The target is a bacterial caspase family protein.

Target sequence: MPKGFSLHIGLNSVDPQHYGGWDGKLGACEADAEDMELIAKSLHYNNVSTLLTAKATINNVINEIKKAATSLESGDIFFLSYSGHGGSVPDQDKDEDDGKDETWCLYDGQLPDDQLFSLWHLFREDVRIIVLSDSCHSGT

Starting nanobody, numbered sequentially along the chain: EVQLQASGGGLVQAGGSLRLSCAASRSIDDFRVMGWYRQAPGKQRELVASIDTENDTYYPDSVKGRFAISRDNAENTVYLQMNSLKPEDTAVYYCNTLNYEIEHFWGQGTQVTVSS

The predicted pose of the binder on its target:
Amino acid sequence: MPKGFSLHIGLNSVDPQHYGGWDGKLGACEADAEDMELIAKSLHYNNVSTLLTAKATINNVINEIKKAATSLESGDIFFLSYSGHGGSVPDQDKDEDDGKDETWCLYDGQLPDDQLFSLWHLFREDVRIIVLSDSCHSGT
Amino acid sequence: EVQLQASGGGLVQAGGSLRLSCAASRSIDDFRVMGWYRQAPGKQRELVASIDTENDTYYPDSVKGRFAISRDNAENTVYLQMNSLKPEDTAVYYCNTLNYEIEHFWGQGTQVTVSS
């Protein structure tokens, strides 16, 4: 039987100190993460973790992904869900085009897609990674 | 691309006042928030004031009641009025904006020095 780890991230706000004074309030993102948690439990995932708002820091998210990477083996499954704001940062590789890196707006900073993608290399070969991202741009 | 020009720093005695200005190269209505951070030597950069498009403001306790942020849409400029200055307010002050895509833009720093 394949093992499954899941991580569910939901933020109804962010830390204004890290976002120029913006608090990023949303109404339903914690509930979305809790719904995903229940789905993963109903599917009998072996480890189900949830990080809500103030707990959804860059370090906590990365540490949960690393924990899954060290525990899962070939044929196993990692299910990652995100509900919150999406943003962008400049691509740091010194070109002037629209090479912006999309981000998840975590509580204490943005997690760029490139950094998230680099974490997939920590998993053993043939681990299935399912990412469900439900990002909302600010301003709605 | 966004350019932010910060000015108004200087040397002032404790108890004095300064007004910082941040002029943007485009309409400041394009930004979700504009504000000011400061960084003293050996310290982390900290947010000291922000204002959004609805004129809602934020101040940490360390400056609340002494600092006031305002905006002038016609001049594309944000101001920081700093009153009752203390030596602890000595820092480089940076203008910052956050657009609706959650992208930060930074101005050049302006030095504020408060002598005792």

Every structure and outcome described here is computed, and none rests on a binding measurement.

The first step, Ser50Thr, adds a methyl group to a binder residue in CDR2 that only grazes target Gly20 and Gly21. The variant is far less likely to bind, by the model, and the starting design remains the baseline. No reliable pose emerges. Glycines let a partner approach their backbone closely, so there may be no room here for a branched side chain.

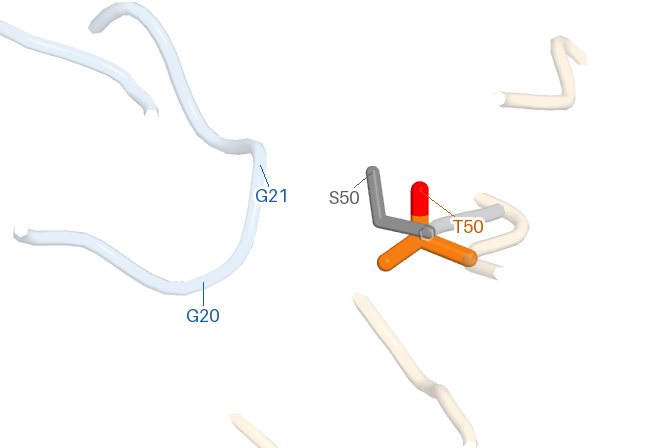
Ser50Thr beside target Gly20 and Gly21, with the old side chain in gray, the new one in orange and target residues in blue. Throughout, dashed lines are the polar contacts of just the one model drawn; only those that persist from model to model count as bonds in the text.

Arg32His/Val33Leu alters two neighbors in the binder's CDR1. Arg32 lies against target Trp22 and hydrogen-bonds to both the backbone and side chain of Ser138, while Val33 rests on target Gly20 and Trp22. The pair is computed to be strongly unfavorable and is dropped. The model cannot place the variant with confidence. Histidine lacks arginine's reach and leucine extends farther than valine, so either could be responsible.

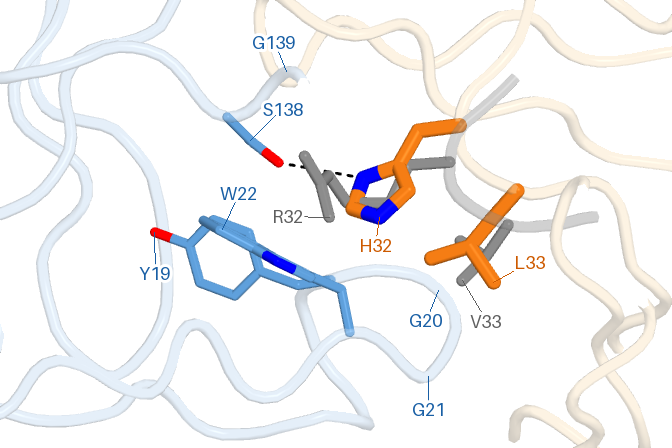
Arg32His/Val33Leu near target Gly20, Trp22 and Ser138.

Val33Ser/Glu103Val/His104Phe revisits Val33 and changes two CDR3 residues: Glu103, which forms a salt bridge with target Lys100, and His104, which leans on target Tyr19. The combination is predicted to be neutral, and the baseline is unchanged. Ser33 hydrogen-bonds to the backbone of target Gly20, Val103 meets target Ser88, and Phe104 covers target Tyr19 and Gly20. Elsewhere, binder Ser50 bonds to the Gly20 backbone and binder Tyr58 reaches target Pro16 and Gly21, while binder Leu98 leaves Tyr19. These gains may offset the lost contacts, including the salt bridge.

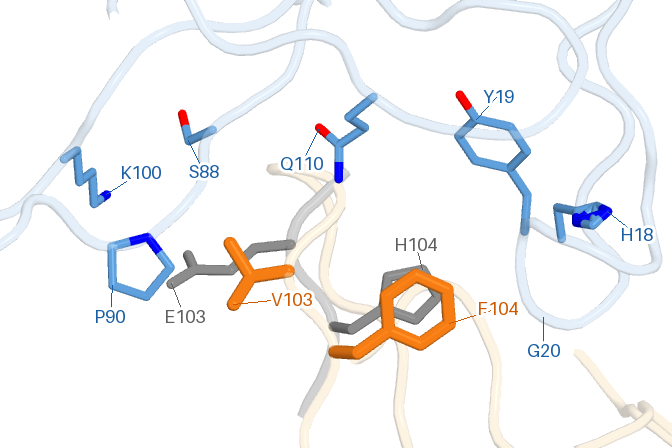
Glu103Val and His104Phe with target Tyr19, Gly20, Ser88 and Lys100.

Ser50Tyr puts an aromatic ring where the binder's serine skims target Gly20 and Gly21. It ranks far worse and is discarded. With no dependable pose to inspect, the simplest inference is that the ring cannot fit against the glycine backbone.

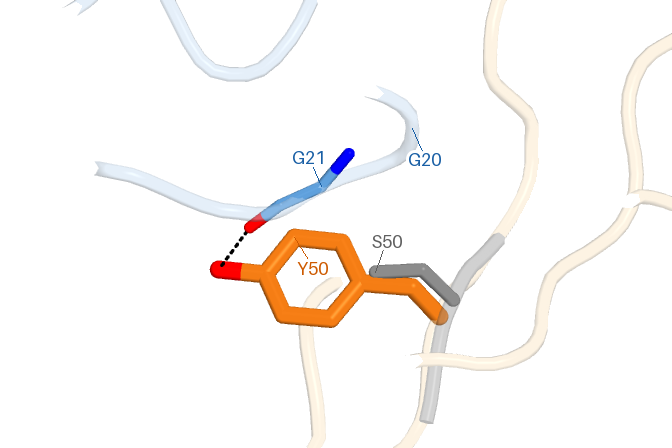
Ser50Tyr next to target Gly20 and Gly21.

Arg32Ala trims away the binder side chain that reaches target Trp22 and Ser138. In silico, it underperforms the baseline by a wide margin and is not kept. The complex becomes uncertain. Because this mutation stands alone, it points to a real role for arginine, plausibly through its long chain lying on the indole ring and its polar tip donating hydrogen bonds.

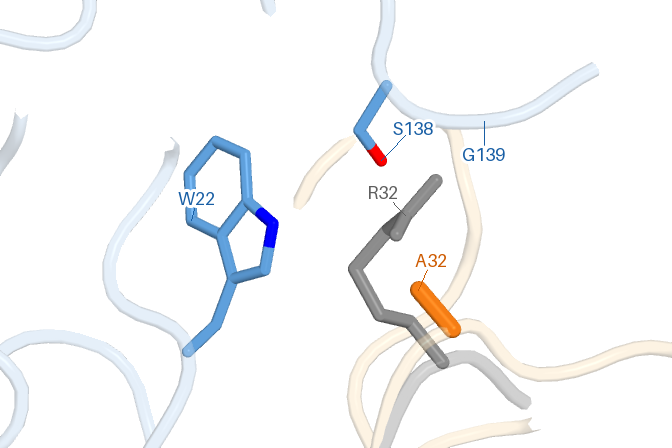
Arg32Ala with target Trp22, Ser138 and Gly139.

Arg32Ile/Val33Trp/Ser50Gln changes three binder residues that together face target Gly20, Gly21, Trp22 and Ser138. The set is predicted to be highly deleterious, so the baseline holds. No convincing arrangement is found. Losing the arginine and adding bulk beside the glycines are both plausible causes, and this step cannot separate them.

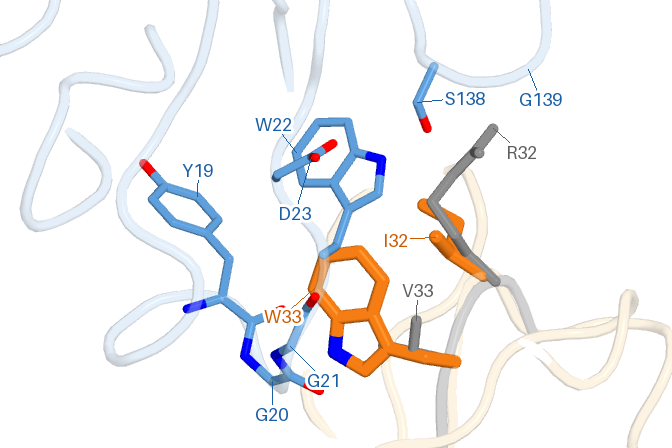
Arg32Ile and Val33Trp, laid onto the baseline pose, near target Gly20, Gly21, Trp22 and Ser138.

His104Tyr enlarges the CDR3 ring that rests on target Tyr19. The model finds this variant much less likely to bind, and it is set aside. Yet Tyr104 still touches Tyr19, and it adds both packing against target His18 and a hydrogen bond to that residue's backbone. The contacts do not explain the loss, a reminder that extra interactions need not improve a design.

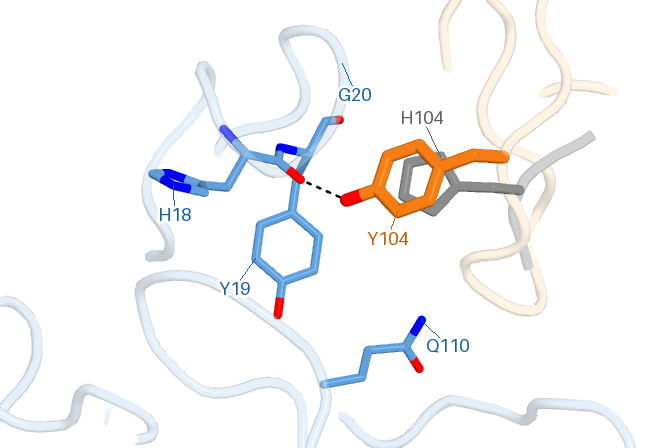
His104Tyr beside target His18 and Tyr19.

Tyr58Glu/Ile102Leu pairs a CDR2 residue that only brushes target Gln17 with a central CDR3 residue. Binder Ile102 nestles among target Tyr19, Trp22, Gly87 and Cys105, and its backbone bonds to target Gln110. The pair ranks worse and is not carried forward. Glu58 finds no lasting partner, while Leu102 keeps the other contacts but loses Tyr19 and Cys105. Moving the branch point may spoil the fit, or the new negative charge may be unwelcome near target Asp23.

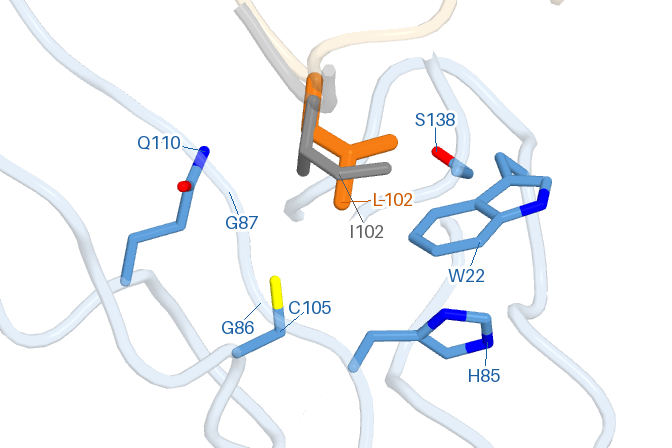
Ile102Leu among target Trp22, Gly87, Cys105 and Gln110.

Ser50Asn offers a polar amide in place of the binder hydroxyl near target Gly20 and Gly21. The mutation is computed to be very unfavorable, and serine stays. Again the pose is unresolved. Threonine, tyrosine and asparagine differ in chemistry but are all larger than serine, which suggests that space is the limitation.

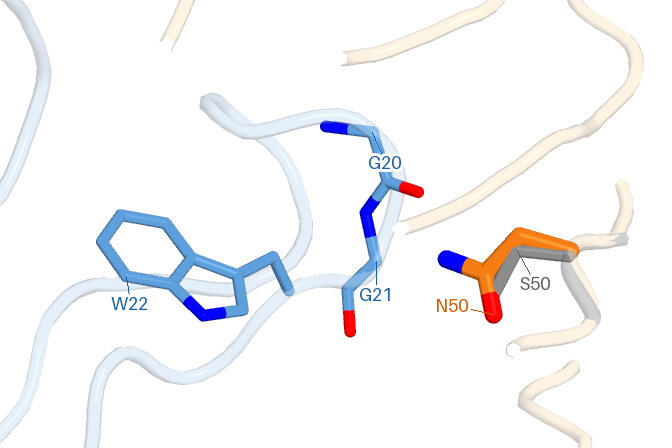
Ser50Asn near target Gly20, Gly21 and Trp22.

Val33Leu/His104Asn lengthens the binder side chain on target Gly20 and Trp22 and removes the ring on target Tyr19. This variant falls far below the baseline in silico and is rejected. It has no trustworthy pose. Leu33 has now appeared in two poor variants, but always alongside another mutation, so its own effect is unsettled.

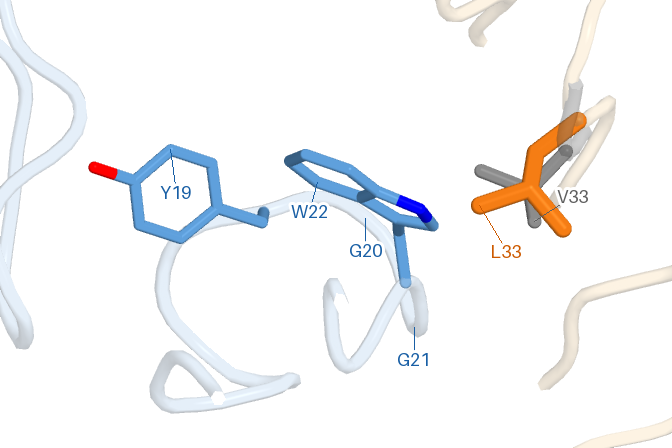
Val33Leu with target Tyr19, Gly20, Gly21 and Trp22.

Leu98Met/Glu103Gln/His104Arg lies wholly in CDR3, where Leu98 sits against target Tyr19 and Trp22, Glu103 pairs with target Lys100, and His104 contacts Tyr19. The trio is predicted to be deleterious, leaving the baseline as it is. Met98 preserves both aromatic contacts. Gln103 only skims target Ser88 and Lys100, and binder Glu101 takes up the salt bridge. Arg104 gives up Tyr19 for a hydrogen bond to the backbone of target His18. Reduced packing at 103 and 104 may account for the decline.

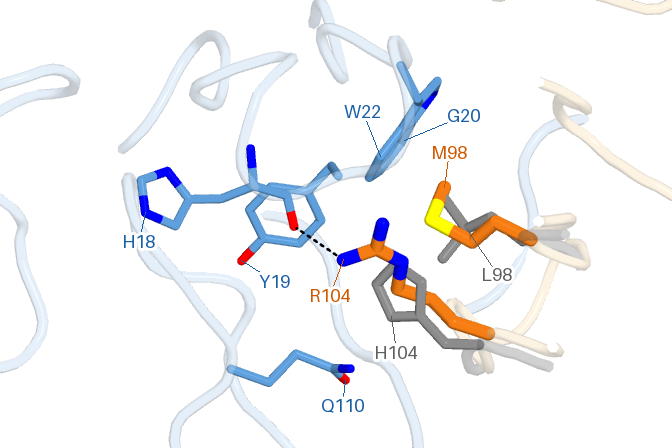
Leu98Met and His104Arg near target His18, Tyr19 and Trp22.

Tyr58Arg places a long, positively charged side chain where the binder's tyrosine makes only glancing contact with target Gln17. By the model, this design is more likely to bind, and it becomes the baseline. Arg58 lies along target Pro16 and Gly21, hydrogen-bonds to the Gly21 backbone and forms a salt bridge with target Asp23. Its reach and charge appear to turn a marginal position into an anchor.

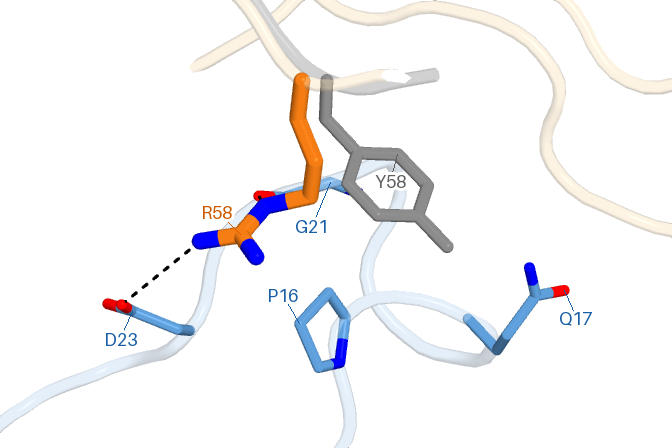
Tyr58Arg with target Pro16, Gln17, Gly21 and Asp23.

Val33Ile/Leu98Phe/Glu101Asp is made on this new baseline, in which binder Val33 touches target Gly20 and binder Leu98 touches target Tyr19 and Trp22. Binder Glu101 pairs backbone to backbone with target Ser88, makes a further hydrogen bond to it, and forms a salt bridge with target Lys100. The variant ranks far worse and is abandoned. The model settles on no clear pose. Either enlarged side chain could crowd the interface, or the shorter acid could lose a useful contact.

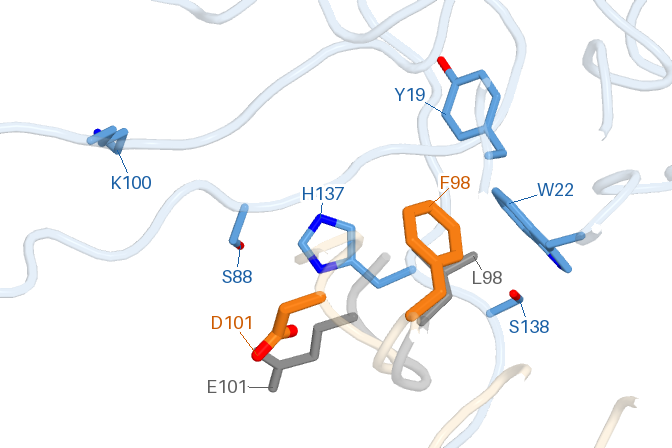
Leu98Phe and Glu101Asp near target Tyr19, Trp22, Ser88 and Lys100.

Glu101Asp alone shortens the binder acid that engages target Ser88 and Lys100. Its predicted effect is neutral, and it is not adopted. Asp101 retains the backbone pairing with Ser88 but loses the additional hydrogen bond and the salt bridge, so those two interactions seem dispensable here.

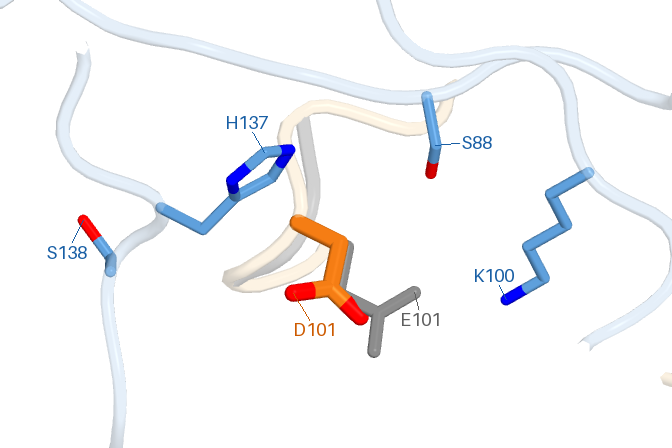
Glu101Asp beside target Ser88, Lys100 and His137.

Val33Ile alone adds one carbon to the binder residue on target Gly20. It performs about as well as the baseline in silico, and valine is retained. Ile33 spreads over target Gly20, Gly21 and Trp22 without evident benefit. With both Val33Ile and Glu101Asp tolerated singly, suspicion for the earlier loss falls on Leu98Phe, although an effect of the combination cannot be excluded.

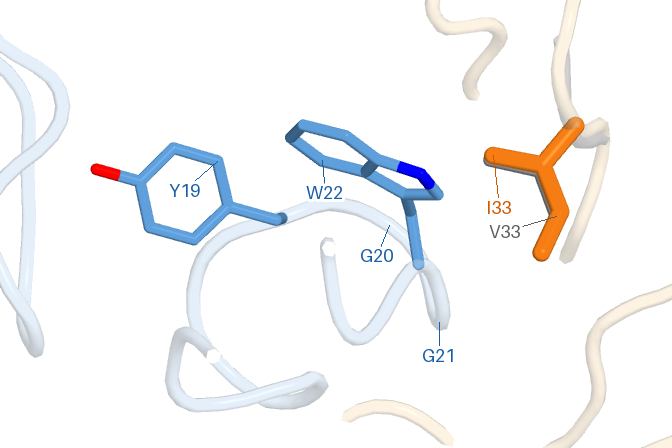
Val33Ile against target Gly20, Gly21 and Trp22.

Val33Thr/Glu101Asp/Glu103Tyr puts a hydroxyl at the binder's contact with target Gly20 and changes both CDR3 glutamates, which pair with target Lys100, Glu101 also bonding to Ser88. The combination is computed to be favorable, and all three mutations enter the baseline. Thr33 hydrogen-bonds to the Gly20 backbone and touches target Trp22. Asp101 keeps the backbone pairing and makes further hydrogen bonds to Ser88 and target His137. Tyr103 lies across target Ser88, Val89, Pro90 and Lys100, while binder Leu98 loses Tyr19. Broad aromatic packing and new hydrogen bonds may outweigh the salt bridges. Asp101 was neutral alone, but no single mutation can be credited.

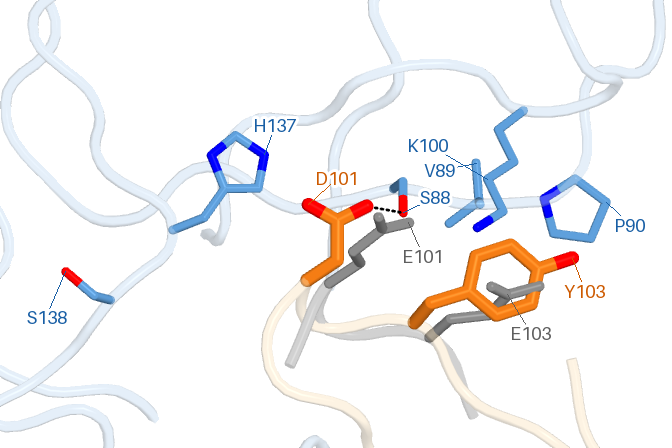
Glu101Asp and Glu103Tyr with target Ser88, Val89, Pro90, Lys100 and His137.

Arg58Asp/Asp101Thr/Tyr103Trp reverses the binder charge facing target Asp23, removes the acid bonded to target Ser88 and His137, and enlarges the ring over target Ser88 to Pro90 and Lys100. The variant underperforms severely in silico, and the baseline stands. Asp58 has no stable target contact, Thr101 keeps only the backbone pairing, and binder Ile102 loses a contact with target His85. Trp103 covers the same residues as tyrosine. Loss of the arginine anchor is a likely contributor, though the mutations are not separated.

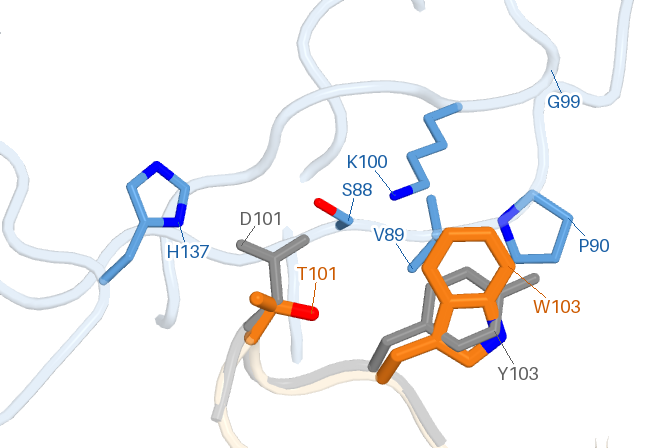
Asp101Thr and Tyr103Trp near target Ser88, Val89, Pro90, Lys100 and His137.

Met34Leu/Ile102Val changes a CDR1 residue with no persistent target contact and shortens the CDR3 residue lodged among target Tyr19, Trp22, His85, Gly87 and Cys105. The pair is predicted to be beneficial and becomes the baseline. Leu34 likewise stays clear of the target. Val102 loses His85 but retains the other contacts, including its backbone bond to target Gln110. The contacts offer no clear explanation; valine may fit more easily, or leucine may help support the binder's fold.

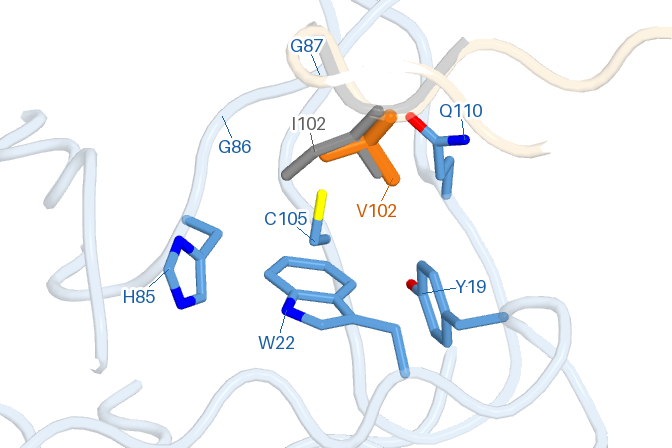
Ile102Val among target Tyr19, Trp22, His85, Gly87 and Cys105.

The best design overall is Val33Thr/Met34Leu/Tyr58Arg/Glu101Asp/Ile102Val/Glu103Tyr, which ranks far better than the start and has a confidently predicted interface.

Final sequence: EVQLQASGGGLVQAGGSLRLSCAASRSIDDFRTLGWYRQAPGKQRELVASIDTENDTRYPDSVKGRFAISRDNAENTVYLQMNSLKPEDTAVYYCNTLNYDVYHFWGQGTQVTVSS

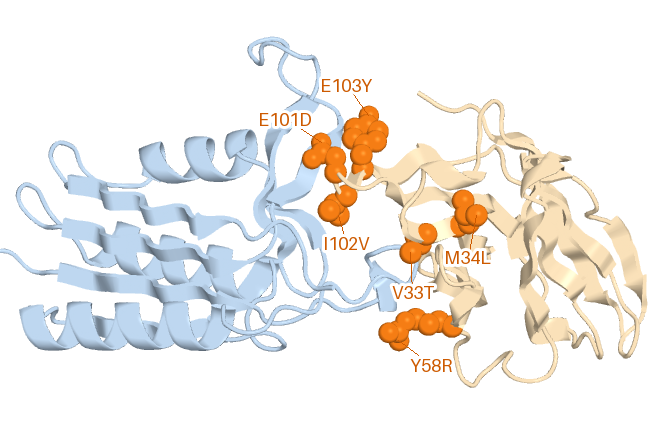
The final complex, with the target in pale blue, the binder in pale orange and side chains that differ from the start as orange spheres.

The predictions favor a binder that fits closely around the target loop from Tyr19 to Asp23. Its exposed backbone suits small, polar neighbors: binder Ser50, and Thr33 bonding to Gly20, although isoleucine is tolerated at 33. Framework Tyr37 and Leu47, never varied, hold target Gln17 and Gly20. Arginine is preferred at binder position 58, where it reaches target Asp23, and at 32, where it covers target Trp22, even though its bonds to Ser138 are absent from the final model.

In CDR3, the favored arrangement has Leu98 on target Trp22, a compact β-branched residue at 102 between target Tyr19, Trp22, Gly87 and Cys105, and His104 on Tyr19. Along the target strand, Asp101 pairs with Ser88 and aromatic Tyr103 covers Ser88 to Pro90, with no apparent need for a salt bridge to target Lys100. The clearest changes to avoid in the binder are enlarging Ser50, truncating Arg32 and placing tyrosine at 104. Acids at 58, leucine at 33 or 102, tryptophan at 33 and phenylalanine at 98 are also suspect, but only on the evidence of combined mutations.